The target was a single-stranded DNA-binding protein from Bacillaceae.

Target sequence: MLNNCTFIGRLTRDPELKYLPSGMAIVSFTLAVNRFKKDETDFLQIKAFKKQAENAANYLNKGSMCAVDCRVQTGSYEKDDGQKVYTTDFIAHQVVFLDSKNSSNSNQSQKHEPLVITDEDIPF

Starting minibinder sequence: SSPAEMRRRFNAHVRGFAFLARKEGKPYQLPEARRRLEAAKKAAKSPEELYDIGDRVLMELIYEMLNQ

Predicted structure:
Amino acid sequence: MLNNCTFIGRLTRDPELKYLPSGMAIVSFTLAVNRFKKDETDFLQIKAFKKQAENAANYLNKGSMCAVDCRVQTGSYEKDDGQKVYTTDFIAHQVVFLDSKNSSNSNQSQKHEPLVITDEDIPF
Amino acid sequence: SSPAEMRRRFNAHVRGFAFLARKEGKPYQLPEARRRLEAAKKAAKSPEELYDIGDRVLMELIYEMLNQ
């Protein structure tokens, strides 16, 4: 069985970091991936977990370029009116910070060039 | 448009190609890709313009590599 995607693109806005009740970190961000045809772009919902999520939230912001290795995960949920909503998520098991400089310039003084987010950091 | 920011954005494009080239087993393509990305950096007059030109060049390099 094979389920694997690779994307290189730019974040449309700052990543959203959340914590589950268990304490596990989850990050969500949208990656804009340009098509070869001018002005055509795919917008992909990326999720990552645990250490990857914390690192993504720390090193990525709006406009950052990254590469992601993902699997596709589908799901659904029910709205308040009983309508079923189908979802498609890309679960990153590797996020590579291509534009890894922390551009916010806050007090993250020495996080320069941690380019490696290992696949051991992904949740299963 | 600081020279450091221009260098950082150029490095992002090089890393993007290098990541995919290694994944595809084609690291030998990096020297030529770097030359084209250097030309994009020279053509750009600002870090914002380097995003536009460099992203386009990177996309073309990736397309060429994947369609060999």
């Amino acid at each position: 069985m094979l389920n694997n995607c690779t994307f290189i693109g730019r974040l449309t806005r700052d990543p959203e970091l959340k914590y589950l009740p268990s304490g596990m970190a989850i990050v969500s961000f949208t990656l804009a991936v340009n098509r070869f045809k001018k002005d055509e772009t795919d917008f992909l919902q990326i999720k990552a977990f645990k250490k990857q999520a914390e690192n993504a939230a720390n090193y990525l912001n709006k406009g950052s370029m990254c590469a992601v290795d993902c699997r596709v995960q589908t799901g659904s949920y029910e709205k308040d009116d009983g309508q079923k909503v189908y979802t498609t998520d890309f679960i990153a098991h590797q996020v590579v910070f291509l534009d890894s400089k922390n551009s916010s310039n806050s007090n993250q003084s020495q996080k320069h060039e941690p380019l490696v987010i290992t696949d051991e950091d992904i949740p299963f | 448009s600081s020279p450091a920011e221009m260098r950082r954005r150029f490095n992002a494009h090089v890393r993007g190609f290098a990541f995919l080239a290694r994944k595809e087993g084609k690291p030998y393509q990096l020297p030529e890709a770097r030359r084209r990305l250097e030309a994009a950096k020279k053509a750009a007059k600002s870090p914002e313009e380097l995003y536009d030109i460099g992203d386009r060049v990177l996309m073309e390099l990736i397309y060429e590599m994947l369609n060999q």

None of these binders was made or assayed; every structure and binding effect is a prediction.

The first mutant combined P3->K in the binder's helix 1 with M59->L in helix 3, and computed binding went up. Neither residue at position 3 made a steady target contact. M59 had rested against the target's loop residues N34 and F36, and L59 kept these while adding R35. Branched leucine may have fitted that surface more closely, although the replacements were not tested separately. This mutant became the baseline.

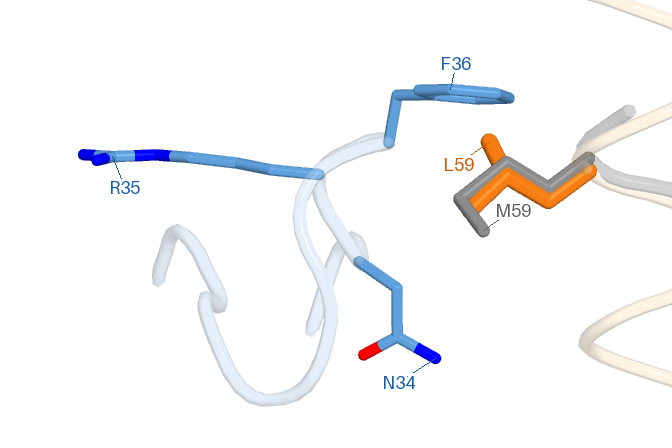
M59->L beside target N34, R35 and F36, with the old side chain gray, the new one orange and target residues blue. The close-ups each come from a single predicted structure, whose polar contacts are dashed; the text counts only contacts that most of the models share.

R56->A, in helix 3, was expected to hurt. The arginine had donated a hydrogen bond to the backbone of target F36, whereas alanine, short and nonpolar, made no lasting contact. Losing that bond probably loosened the hold on the loop, and R56 was retained.

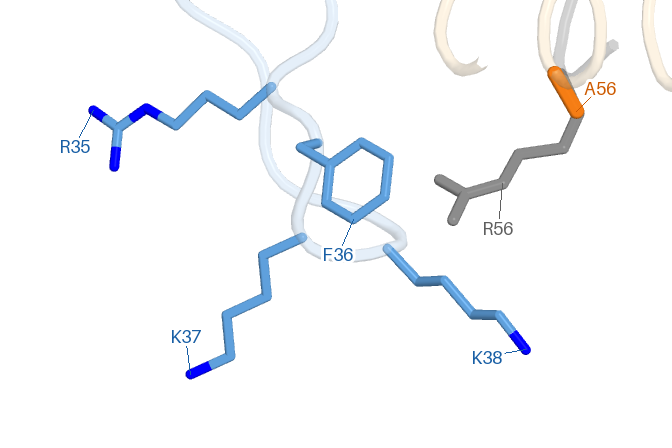
R56->A near target R35, F36, K37 and K38.

With R15->T in helix 1 and L58->Q in helix 3, the modelled interface deteriorated sharply. R15 had lain against target L98, and L58 against target M65. The mutant could not be placed reliably, so its contacts were unknown. Shortening one side chain and making the other polar may have weakened packing on this hydrophobic patch. Both replacements were dropped.

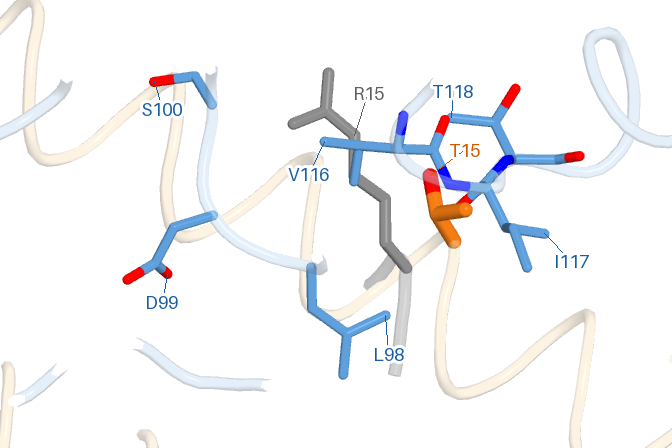
R15->T, overlaid on the baseline pose, near target L98, D99 and S100.

The helix 1 replacement R9->I was expected to enhance affinity and entered the baseline. Neither side chain engaged the target steadily, so contacts did not explain the gain. Removing a charge from a run of arginines might have steadied the helix.

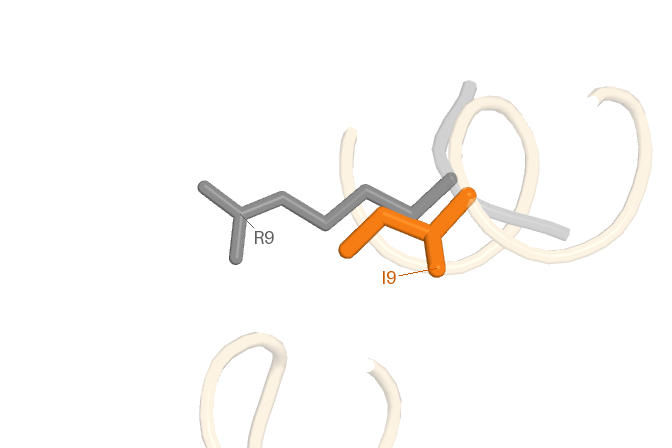
R9->I, with no target residue close enough to draw.

A mutant carrying G16->A, A43->K and V57->A, one in each helix, scored above the baseline in predicted binding. G16 had grazed target I8 and L98, and A16 also brushed M65. Alanine favors a helix more than glycine does, and its methyl group may have filled a little space over these hydrophobic residues. Positions 43 and 57 had no steady target contact before or after. All three replacements were carried forward, their individual contributions unresolved.

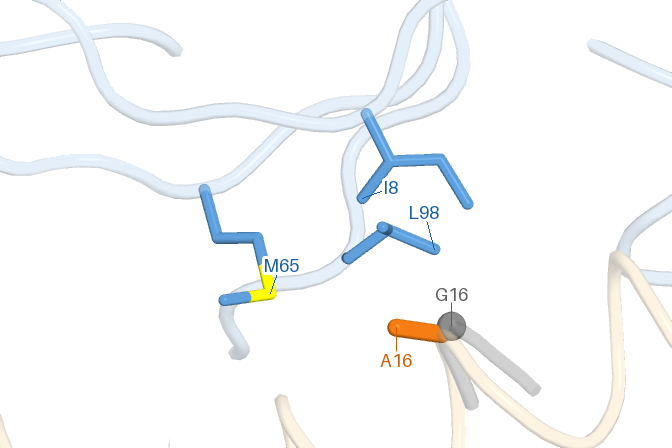
G16->A facing target I8, M65 and L98.

Q29->L, in helix 2, left computed binding essentially unchanged. Neither glutamine nor leucine held any contact with the target, so the added hydrophobicity apparently had no partner there. The baseline kept Q29.

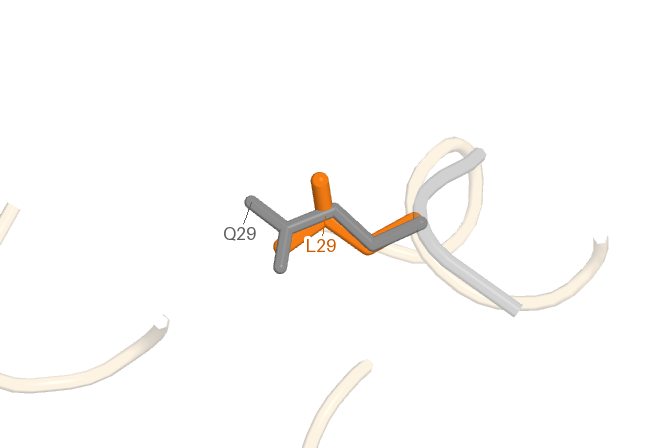
Q29->L, with no target residue within drawing range.

Computed binding went down with R56->E, which was discarded. A glutamate carboxylate cannot donate the hydrogen bond that arginine made to the backbone of target F36, and it found no other steady partner, despite the basic residues in that loop. The binder's L59 also lost contact with target N34. As with alanine, the missing bond was the likely cause.

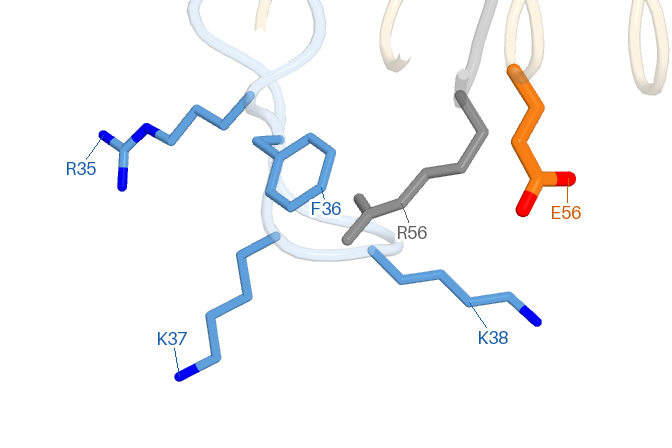
R56->E near target R35, F36, K37 and K38.

Together, R8->E, F19->M and R22->P in helix 1 were expected to reduce affinity greatly, and no dependable binding geometry emerged. In the baseline, which stood, R8 formed a salt bridge with target D99 and touched S100, F19 covered target T6, A67 and V96, and R22 skimmed the target's tail at E120, I122 and P123. Each replacement carried a plausible cost: an acid facing an acid, a lost aromatic ring, and a proline within a helix.

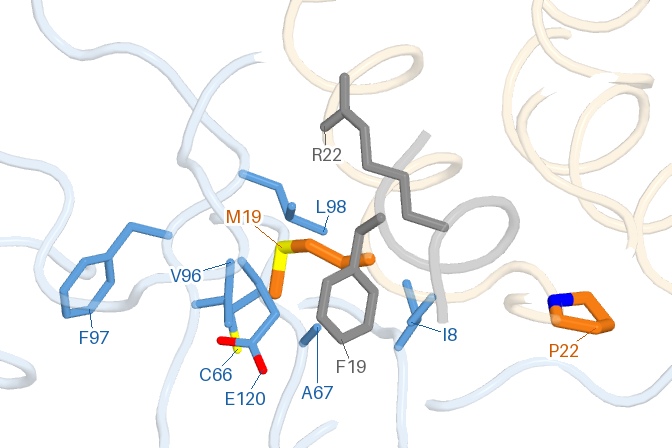
F19->M and R22->P, overlaid on the baseline pose, near target I8, A67, V96, L98 and E120.

The combination of A12->L, R22->M and R56->K scored far below the baseline in modelled binding and was set aside. A12 had sat against target D99; leucine reached M65 and L98 as well, but the binder's R15 lost its packing on L98, suggesting crowding. M22 only grazed target D121 and P123, while the binder's N11 gained contact with target D119. K56 kept the positive charge but not the bond to target F36, so charge alone seemed insufficient there.

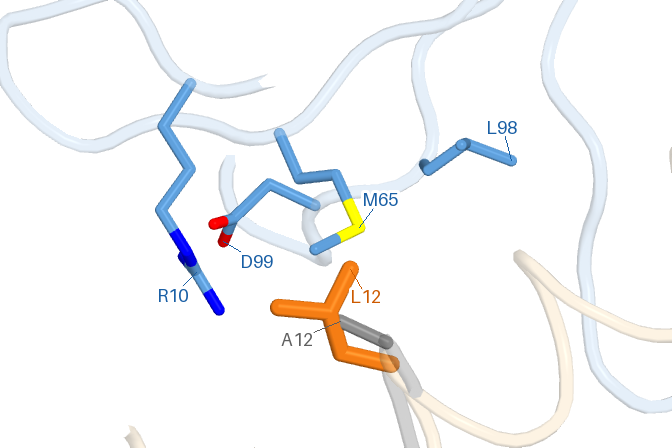
A12->L among target R10, M65, L98 and D99.

Pairing K23->T in helix 1 with L58->M in helix 3 was expected to hurt severely, and the baseline was kept. K23 had packed against target T6 and formed a salt bridge with D69, which a short, neutral threonine could not reproduce. Methionine preserved the hydrophobicity of L58, the partner of target M65, but altered its shape. With the mutant's position on the target uncertain, neither replacement could be singled out.

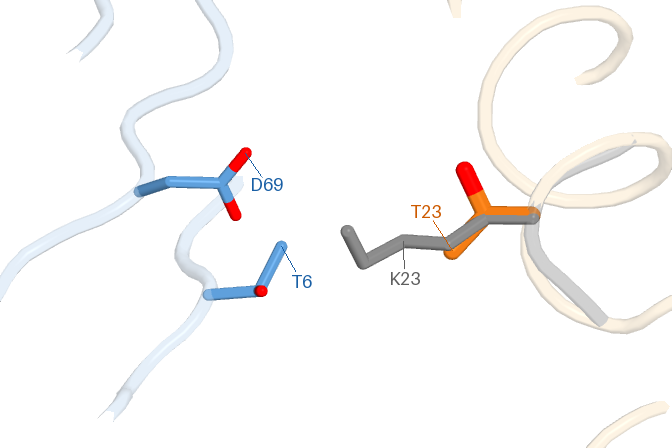
K23->T, overlaid on the baseline pose, beside target T6 and D69.

Computed binding fell steeply for the mutant with A16->M, F19->L and D55->W, which had no trustworthy docked arrangement and was not adopted. Methionine may have been too large where A16 faced target I8, M65 and L98, while leucine offered less surface than F19 to target T6, A67 and V96. In helix 3, tryptophan removed the charge that had paired D55 with target R10.

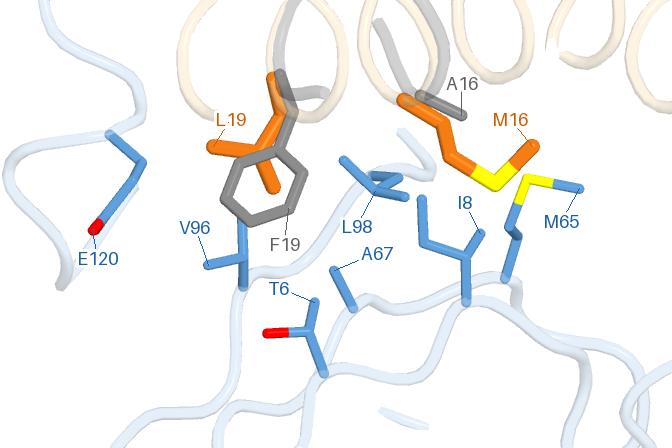
F19->L and A16->M, overlaid on the baseline pose, near target T6, I8, M65, A67, V96 and L98.

When A12->L was joined by H13->F, the modelled interface deteriorated greatly. L12 exchanged alanine's contact with target D99 for M65 and L98. F13 pressed against M65, where histidine had only lightly touched M65 and R10, and the binder's L59 lost target N34. Two enlarged neighbors in helix 1 may have shifted the binder as a whole. Neither was kept.

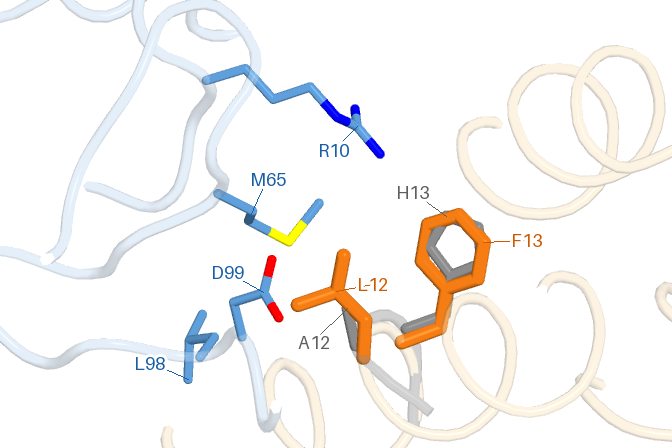
A12->L and H13->F near target R10, M65, L98 and D99.

F19->P, R22->V and K23->R were jointly expected to weaken binding drastically, and the baseline stayed. The mutant's placement was unresolved. Proline removed the ring that covered target T6, A67 and V96 and probably distorted helix 1, while valine shortened a side chain that had skimmed the target's tail. Arginine could in principle still pair with target D69, but this combination did not reveal whether it could stand in for K23.

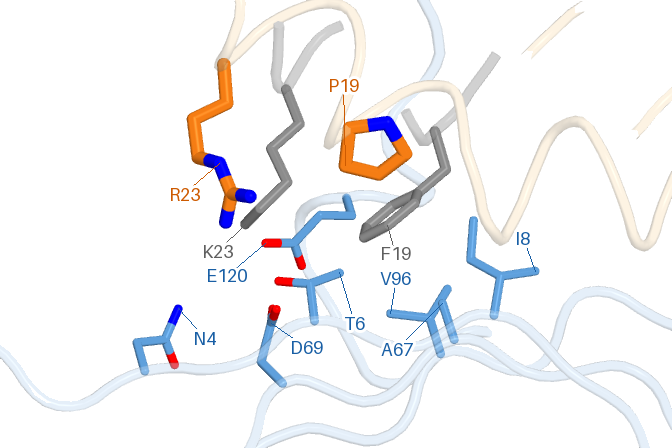
F19->P and K23->R, overlaid on the baseline pose, near target T6, A67, D69 and V96.

A large drop in computed binding followed A12->E, K23->L and Y63->W, leaving no credible model of the complex. Glutamate at position 12 would have brought negative charge beside target D99, and leucine at 23 could not form the salt bridge with target D69. In helix 3, tryptophan enlarged the ring that had rested on target F36. Any of these could have contributed, and none was carried forward.

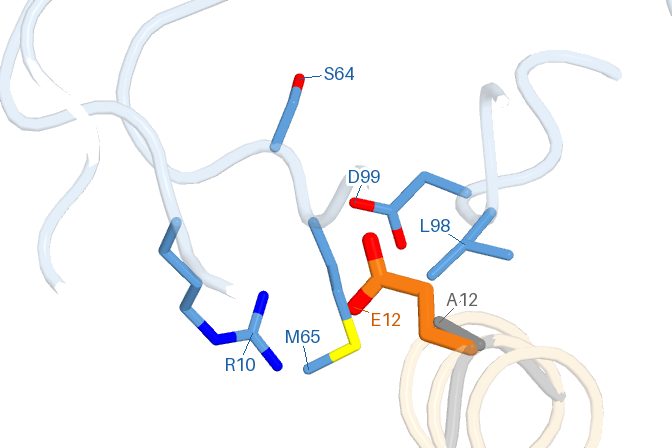
A12->E, overlaid on the baseline pose, near target R10, M65, L98 and D99.

On its own, H13->F scored below the baseline in predicted binding and was not retained. Phenylalanine made firmer contact with target M65 than histidine had, but the binder's L58 lost its own contact with M65, and its R8 came close to the like-charged target K101. The ring seemed to displace existing packing. The loss was smaller than when A12->L accompanied it, implying that leucine at 12 had added a cost.

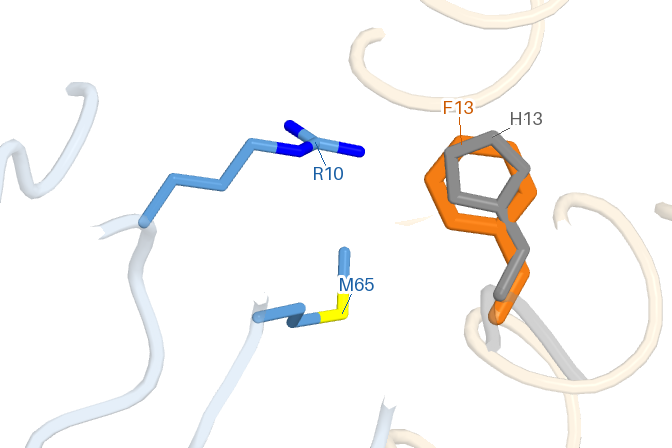
H13->F beside target R10 and M65.

The helix 3 replacements R56->I, L58->E and I62->L were expected to reduce affinity substantially and were rejected. No reliable orientation was found for this mutant. Isoleucine could not supply the hydrogen bond to target F36, and glutamate put a charge where L58 had met the nonpolar target M65. The effect of the subtler change at I62, which had grazed target I8, could not be separated.

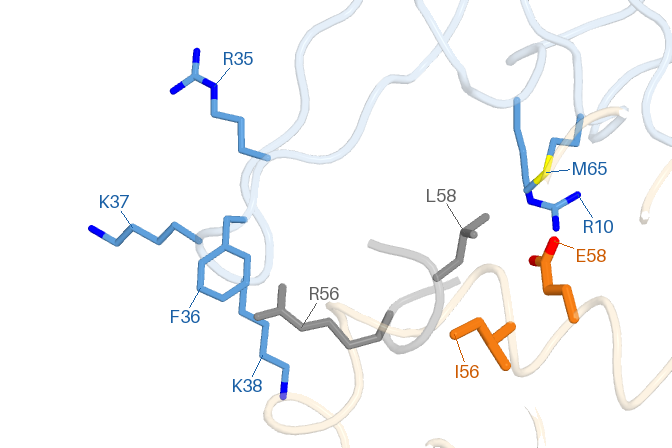
R56->I and L58->E, overlaid on the baseline pose, near target R10, R35, F36, K37 and M65.

The best design overall carried P3->K, R9->I, G16->A, A43->K, V57->A and M59->L. Its predicted binding was far above that of the starting design, and its interface was modelled with confidence.

Final sequence: SSKAEMRRIFNAHVRAFAFLARKEGKPYQLPEARRRLEAAKKKAKSPEELYDIGDRALLELIYEMLNQ

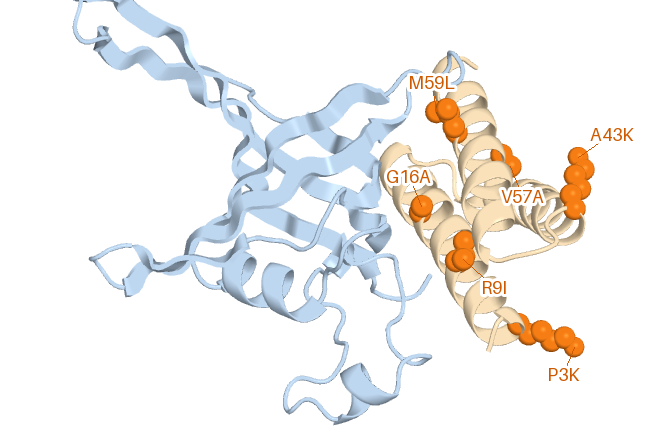
The final complex, with the target pale blue, the binder pale orange and side chains that differ from the start as orange spheres.

The predictions favored a binder that covered the target's hydrophobic strand surface and paired with the charges around it. In helix 1, this meant aromatic F19 over target T6, A67 and V96, small alanines at 12 and 16, and long R15 packing on target L98 and hydrogen-bonding to its backbone. Basic R8 and K23 matched target D99 and D69. In helix 3, Y51 and acidic D55 met target R10, nonpolar L58 lay on M65, and L59 and aromatic Y63 held the loop around F36, whose backbone accepted a hydrogen bond from R56.

Single replacements most directly supported keeping R56, preferring histidine to phenylalanine at 13, and placing isoleucine at 9, away from the target. The other preferences rested on modelled contacts and combined mutants. These argued against bulk at 12 and 16, proline within helix 1, polar groups at 58, and the loss of F19 or the salt bridges. Added hydrophobic contact was not favored when it came at the expense of packing already in place.